Substitutions in a nanobody against a Mucilaginibacter monooxygenase

The target is an antibiotic biosynthesis monooxygenase from Mucilaginibacter.

Target sequence: MKHSIIQYTVKEGRANENEGLIRDMFAQLQVEKPTGIEYVVYKTGDSSFMHMIAFDSDDANNQFTEMPAFNAFRAALKERIETPPERTDVSQVGNYKRGE

Starting nanobody, numbered sequentially along the chain: QVQLQESGGGLVAAGGSLRLSCAASGNTFGIALMGWYRQAPGKERELVASILSTGYTKYADSVKGRFTISRDNAKNTVYLAMASLKPEDTAVYYCAAIQVLFPRSPYEPQTIYRYWGQGTQVTVSS

Structure prediction before any mutation:
């Protein structure tokens, strides 16, 4: 799988709005259930976020980036953030989930 | 816990119109997706229309141009305006909602719940 980390901080007072847009993404994923996507979002501070996204194919990447919920999240992102998002392409060295 | 209450179903002549409503109550924070499904006798439940909290909509091909979904986020209510009804639209219509709750403290799990209403009958006579 192809893994990326995206990190950013939103402007003061914009964290709840940012979480609402993220909530729509998880709701849409729950209904459409696309395969080949791993997606986790962390808060690293009161207004700071880290997205971890992985795709097993170009088709999986396209399915995610074509989601209306993702386009809504992206559409006003520049206005919500303090600084441009930092994207880092990474390689997974190991993974463990108890009970899988 | 979210309860979904549908209203507005009934009997209508072909070519007629109906408006369904569904109000969500209880712990409604985090309701992100609302929608309508239908199930005709002997058929599987199918998506009719859905709407995100941002107002983005999706429709089944069979209802495009005839049905309109809308929502009032302040009232936690979703509506389905049905026009140009056909006998093929006869079904039980179910309200559905997806609630996404992010963890608020350590060791709390993320939870995503799907809720269904009890259904409302729509019957279109020829």
């Amino acid at each position: 799988m192809k893994h990326s980390i995206i990190q950013y901080t939103v402007k003061e007072g914009r964290a709840n709005e940012n979480e609402g847009l993220i909530r729509d993404m998880f709701a849409q994923l729950q209904v459409e259930k696309p395969t080949g996507i791993e997606y986790v979002v962390y808060k690293t501070g009161d207004s700071s976020f880290m997205h971890m996204i992985a795709f097993d194919s170009d088709d999986a990447n396209n399915q995610f980036t074509e989601m209306p919920a993702f386009n809504a999240f992206r559409a006003a992102l520049k206005e919500r953030i303090e600084t441009p998002p930092e994207r880092t392409d990474v390689s997974q060295v190991g993974n463990y989930k108890r009970g899988e | 816990q979210v309860q979904l209450q549908e209203s507005g179903g009934g009997l209508v002549a072909a070519g007629g119109s109906l408006r369904l409503s569904c109000a969500a109550s209880g712990n409604t924070f985090g309701i992100a997706l609302m929608g309508w499904y239908r199930q005709a006798p002997g058929k599987e439940r199918e998506l009719v229309a859905s709407i995100l909290s941002t107002g983005y909509t999706k429709y089944a091909d069979s209802v495009k141009g005839r049905f309109t979904i809308s929502r009032d986020n302040a009232k936690n209510t979703v509506y389905l305006a049905m026009a140009s009804l056909k006998p093929e639209d006869t079904a039980v219509y179910y309200c559905a909602a997806i609630q996404v709750l992010f963890p608020r403290s350590p060791y709390e799990p993320q939870t995503i719940y799907r809720y269904w209403g009890q259904g409302t009958q729509v019957t279109v006579s020829s």

Every structure and binding outcome here is a prediction, with no experimental measurement behind it.

The Ser53→Tyr, Ile98→Thr mutant should bind the target far less avidly than the parent sequence, initially the starting nanobody. In the parent, Ser53 in CDR2 hydrogen-bonds to target Asp24, and Ile98 in CDR3 rests against target Ala27 and Val31. The variant cannot be placed reliably, so its contacts are unknown. Tyrosine may crowd the aspartate, or threonine may be too polar for its neighbours.

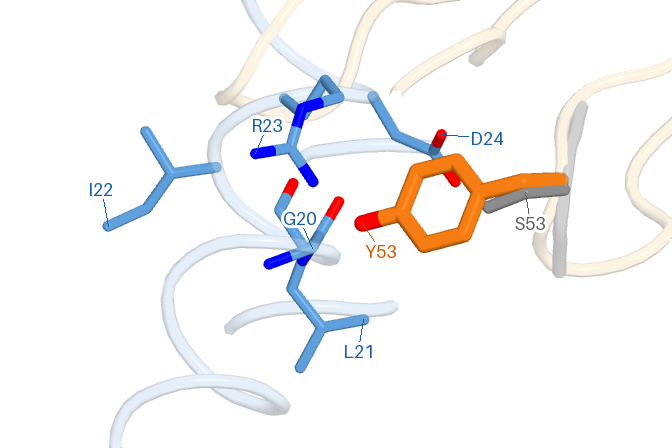
Ser53→Tyr laid onto the parent's pose near target Arg23 and Asp24, with the old side chain gray, the new one orange and target residues blue. Only one of the repeated predictions is pictured each time, with dashes for its possible hydrogen bonds; the discussion ignores those that don't recur across predictions.

For Ala32→Tyr, Tyr56→Met and Val100→Tyr together, the computed verdict is strongly detrimental. Ala32 in CDR1 lies against target Arg23 and Asp24, and Tyr56 in CDR2 against target Pro68. Val100 in CDR3 touches target Arg23, Phe26 and Ala27, and its backbone hydrogen-bonds to that arginine. No dependable complex emerges, perhaps because large rings do not fit where alanine and valine sat.

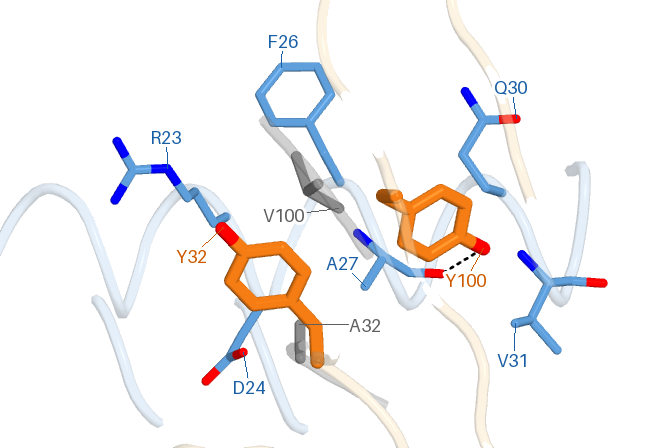
Val100→Tyr and Ala32→Tyr near target Arg23, Asp24, Phe26 and Ala27.

The sequence containing Ser53→Lys and Tyr56→Asn is predicted to bind much more loosely, with no well-defined placement. Lysine could in principle pair with target Asp24, but may be too long to replace serine's close hydrogen bond. Asparagine also offers target Pro68 less nonpolar surface than tyrosine does.

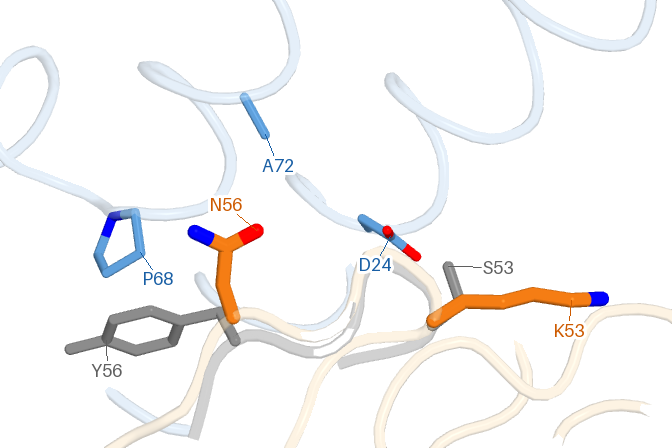
Tyr56→Asn and Ser53→Lys near target Asp24, Pro68 and Ala72.

Introducing Tyr56→Val and Val100→Ile is expected to leave binding about the same, so the parent stays. Val56 still meets target Pro68, and Ile100 keeps all of valine's contacts. Elsewhere, binder Thr54 gains hydrogen bonds to target Asp24, while binder Ile98 loses target Val31. Position 56 apparently need not be aromatic, and position 100 accommodates an extra carbon.

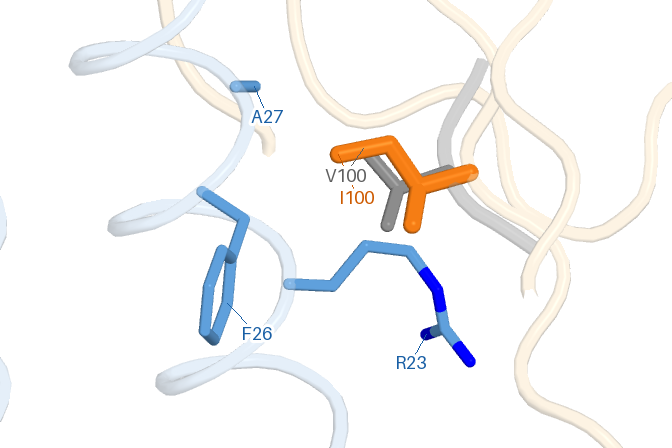
Val100→Ile beside target Arg23, Phe26 and Ala27.

The binder with Leu52→Lys, Val100→Ala and Arg114→His is modelled to underperform the parent by a wide margin. Leu52 in CDR2 sits against target Asp24 and Ala69, whereas Arg114 in CDR3 only grazes target Val31. The variant's position is uncertain. A charge in leucine's place could be costly, as could the surface lost when Val100 shrinks.

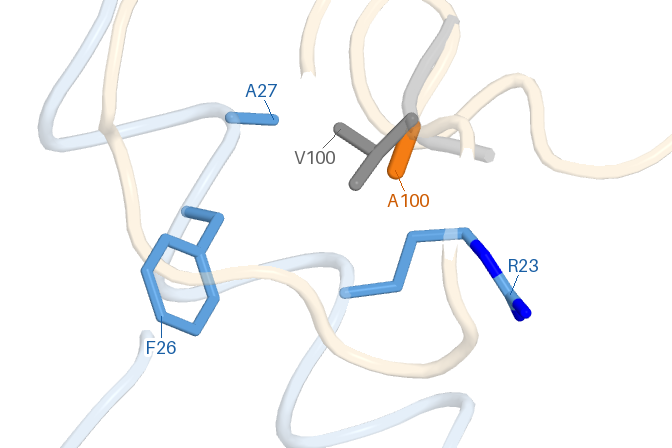
Val100→Ala laid onto the parent's pose, with target Arg23, Phe26 and Ala27.

In the Phe29→Leu, Leu52→Ile, Val100→Thr variant, the predicted hold on the target is much weaker, and no trustworthy pose is found. The substitutions remove a CDR1 ring from target Arg23, shift the branch point of side chain 52 and put a hydroxyl where valine meets target Phe26 and Ala27. Each looks modest, but together they may spoil a close fit.

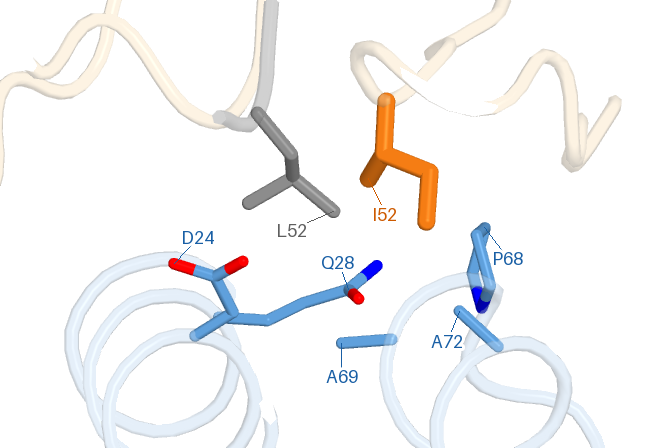
Leu52→Ile near target Asp24, Pro68 and Ala69.

The Tyr56→Arg, Phe102→Tyr mutant should bind far less avidly than the parent. Phe102 in CDR3 lies across target Glu19, Ile22 and Arg23, where an added hydroxyl might lack room. Arginine meanwhile brings charge to the site facing nonpolar target Pro68. Without a reliable model of the complex, neither explanation can be confirmed.

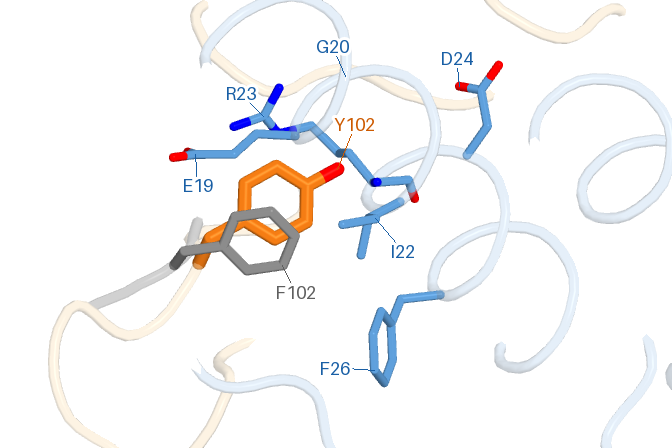
Phe102→Tyr laid onto the parent's pose, with target Glu19, Ile22 and Arg23.

Pairing Ala32→Tyr with Phe102→Met is computed to be highly detrimental, and the binding geometry is unresolved. Methionine is nonpolar but lacks the flat face that phenylalanine presents to target Ile22 and Arg23. Both variants carrying Tyr32 fare badly, which suggests limited space beside target Arg23 and Asp24, though neither tests it alone.

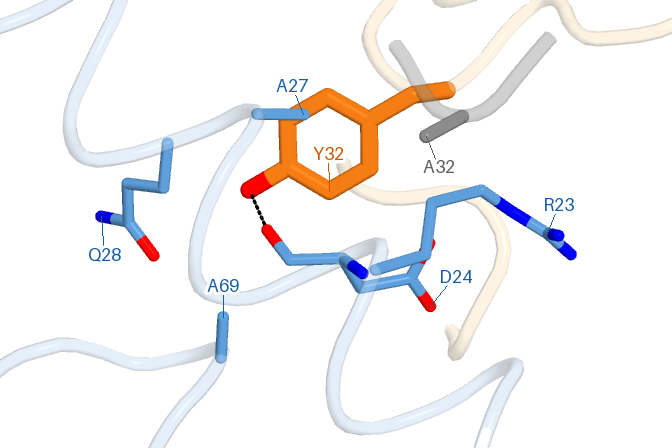
Ala32→Tyr near target Arg23, Asp24 and Ala27.

The sequence containing Phe29→Asn and Ile112→Gln is predicted to bind more loosely, though the drop is smaller than the previous variant's. Phe29 leans on target Arg23, and Ile112 in CDR3 on target Gln30. The amides' contacts cannot be assigned with confidence, but they may cover the carbon portions of these target side chains less well.

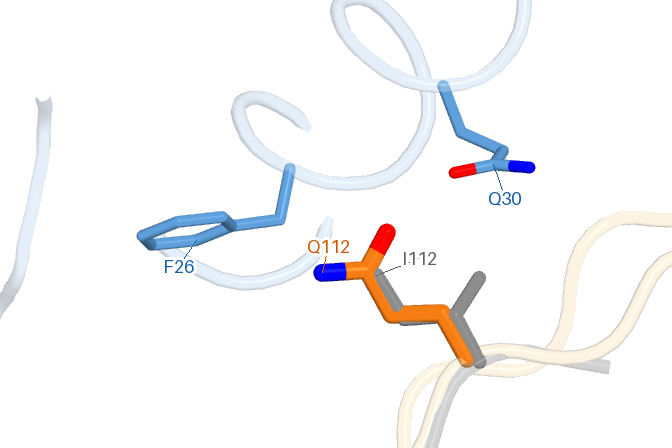
Ile112→Gln near target Phe26 and Gln30.

Introducing Gly30→Trp and Phe102→Tyr is expected to lower binding sharply, leaving no convincing pose. Gly30 in CDR1 only brushes target Arg23, so tryptophan might obstruct the approach or distort the loop. Tyr102 again accompanies a large loss, consistent with a preference for the plain ring beside target Ile22.

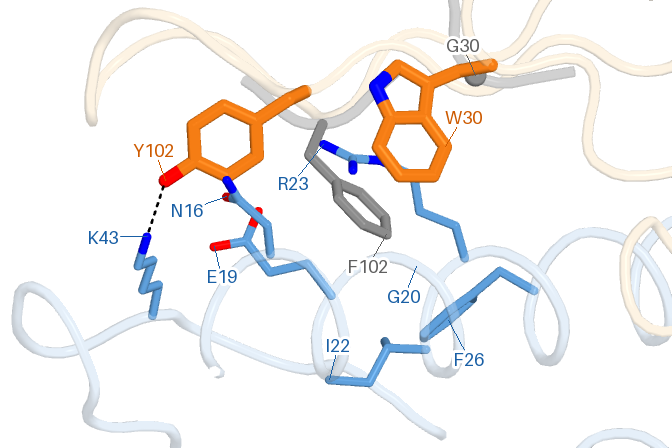
Phe102→Tyr and Gly30→Trp near target Glu19, Ile22 and Arg23.

The binder with Gly30→Glu and Lys58→Tyr is modelled to fall far short of the parent and cannot be positioned with certainty. Tyrosine cannot form the salt bridge that Lys58 in CDR2 makes with target Glu32. Glutamate might attract target Arg23, but any such benefit seems outweighed by the lost bridge or the loss of glycine's flexibility.

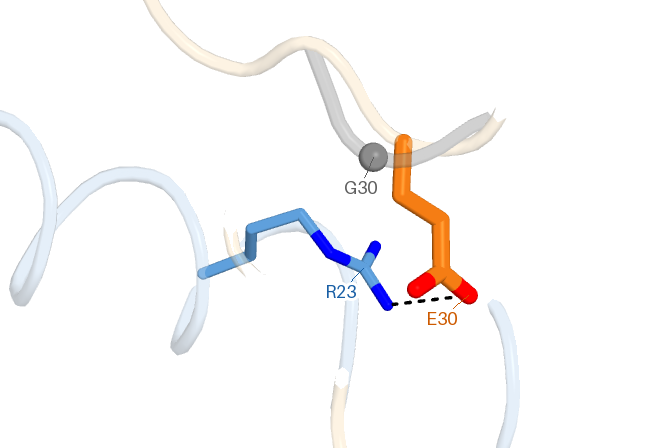
Gly30→Glu near target Arg23.

In the Thr54→Ser, Tyr56→Pro variant, the predicted hold is stronger, and this becomes the parent sequence. Thr54 in CDR2 only skims target Leu21, Asp24 and Ala72, whereas Ser54 hydrogen-bonds to Asp24 through both backbone and side chain. Pro56 retains target Pro68, adds target Ala72 and may stiffen the loop. Similar hydrogen bonds appeared in the Val56/Ile100 variant without a net gain, so they may not be the whole explanation.

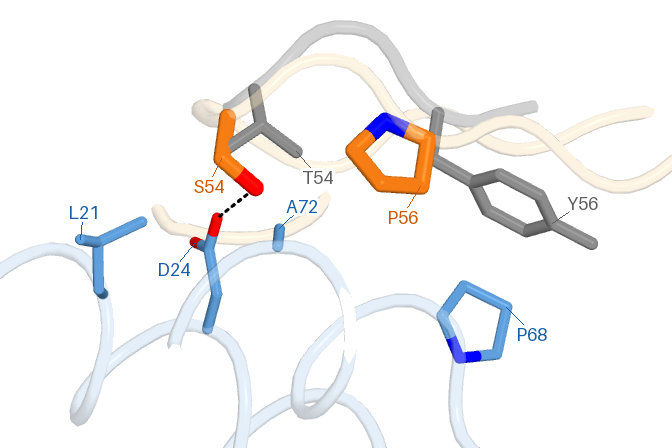
Thr54→Ser and Tyr56→Pro with target Leu21, Asp24, Pro68 and Ala72.

The Ile98→Val, Tyr113→Thr mutant should bind more avidly than this parent, and both substitutions are carried forward. Val98 keeps target Ala27 but gives up target Val31. Position 113 in CDR3 makes no persistent target contact before or after. The contacts do not explain the gain, which may arise from the loop's shape.

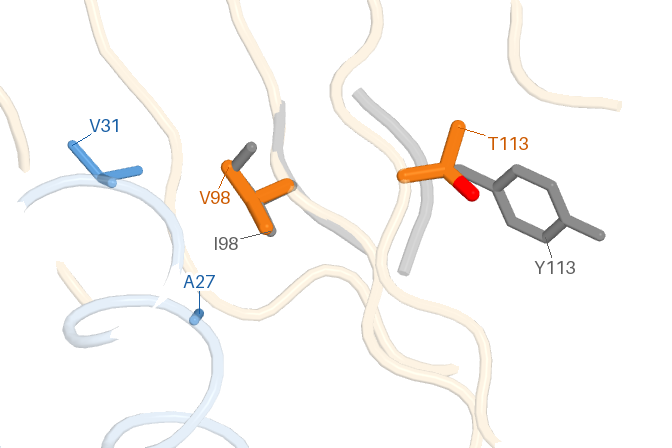
Ile98→Val and Tyr113→Thr, with target Ala27 and Val31.

For Lys58→Tyr, Val98→Pro and Val100→Leu, the computed verdict is severely detrimental, with no credible bound arrangement. The salt bridge to target Glu32 is again impossible. Proline removes a backbone hydrogen-bond donor near target Ala27 and could bend CDR3, while leucine changes the shape presented to target Phe26.

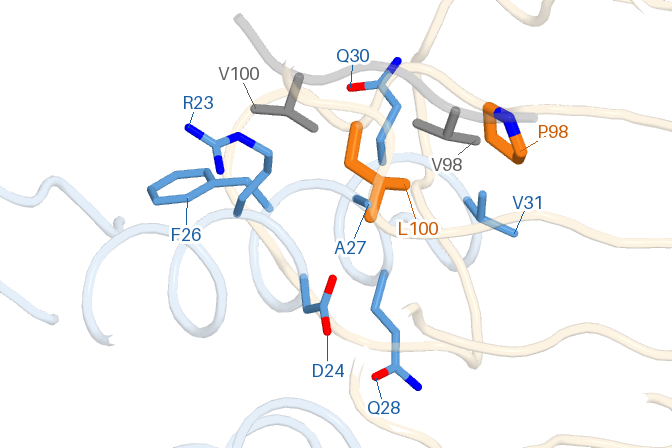
Val100→Leu and Val98→Pro laid onto the parent's pose, with target Arg23, Phe26, Ala27 and Val31.

The sequence containing Pro109→Lys, Gln110→Met and Arg114→Glu, all in CDR3, is predicted to bind more tightly and becomes the parent. Position 109 still has no lasting target contact, but Met110 reaches target Phe26, which glutamine did not. Binder Ile112 also gains Phe26, while binder Phe102 trades it for target Glu19. Glu114 lightly touches target Gln30 and Lys33 instead of Val31. Nonpolar cover for Phe26 and a negative charge near Lys33 could both help, though no substitution is tested alone.

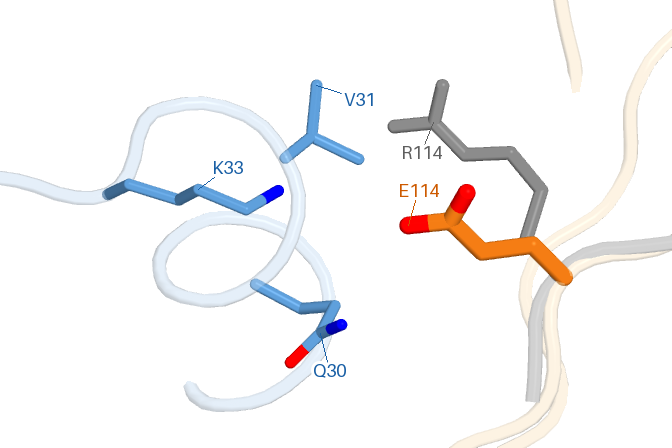
Arg114→Glu near target Gln30, Val31 and Lys33.

Introducing Pro56→Tyr and Ile112→Val is expected to leave binding essentially intact, and neither is kept. Tyr56 retains target Pro68 and Ala72 and adds Asn71, while the shorter Val112 keeps target Gln30 but loses Phe26. Binder Ser54 loses its side-chain hydrogen bond to target Asp24 as binder Ser53 gains a backbone one. These changes may offset each other, and proline appears dispensable at 56.

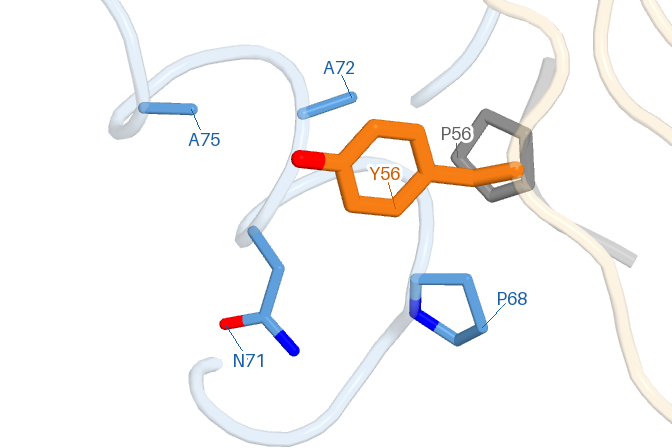
Pro56→Tyr near target Pro68, Asn71 and Ala72.

The binder with Leu52→Ala and Val100→Leu is modelled to underperform the parent, which is retained. Ala52 keeps target Asp24 but no longer reaches Pro68 or Ala69. Leu100 preserves valine's contacts, yet binder Ala32 loses target Asp24 and binder Ile112 loses target Phe26. A gap at 52 is a plausible cause, although Leu100 may also displace its neighbours.

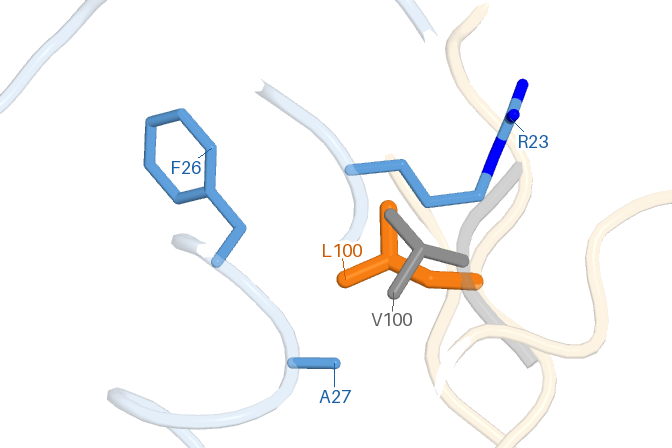
Val100→Leu beside target Arg23, Phe26 and Ala27.

The best design overall carries Thr54→Ser, Tyr56→Pro, Ile98→Val, Pro109→Lys, Gln110→Met, Tyr113→Thr and Arg114→Glu. Its interface is modelled with confidence, and it is predicted to bind far better than the starting nanobody.

Final sequence: QVQLQESGGGLVAAGGSLRLSCAASGNTFGIALMGWYRQAPGKERELVASILSSGPTKYADSVKGRFTISRDNAKNTVYLAMASLKPEDTAVYYCAAVQVLFPRSPYEKMTITEYWGQGTQVTVSS

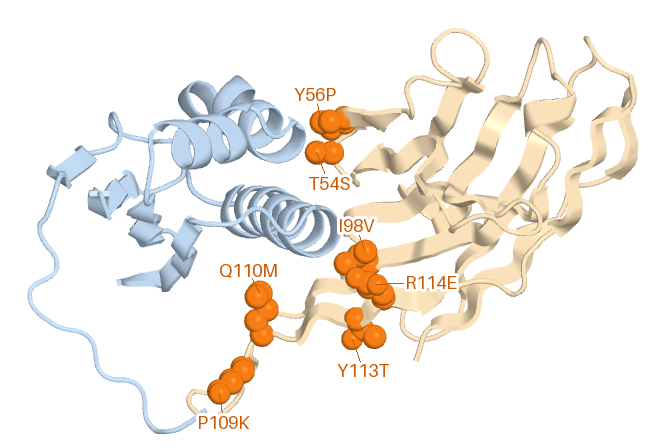
The final complex, with the target pale blue, the binder pale orange and side chains that differ from the start as orange spheres.

The predictions favor a binder that follows the target helix from Glu19 to Glu32 and also reaches target Pro68, Ala69 and Ala72. Small hydroxyl side chains at binder 53 and 54 suit target Asp24, and lysine at 58 pairs with target Glu32. Binder Phe29, Ala32, Val100 and Phe102 surround target Arg23, with valine or isoleucine fitting at 100. Nonpolar side chains supply the rest: binder Leu33 at target Val31, Val98 at target Ala27, Met110 and Ile112 at target Phe26, and Leu52 at target Pro68 and Ala69. Binder position 56 is more permissive, accepting proline, tyrosine or valine.

The predictions disfavor bulky residues at binder 32 and 53, replacing Gly30, Leu52, Lys58 or Phe102, and making the nonpolar contacts polar. Because every variant combines substitutions, these are cautions drawn from groups of changes rather than proven effects of single residues.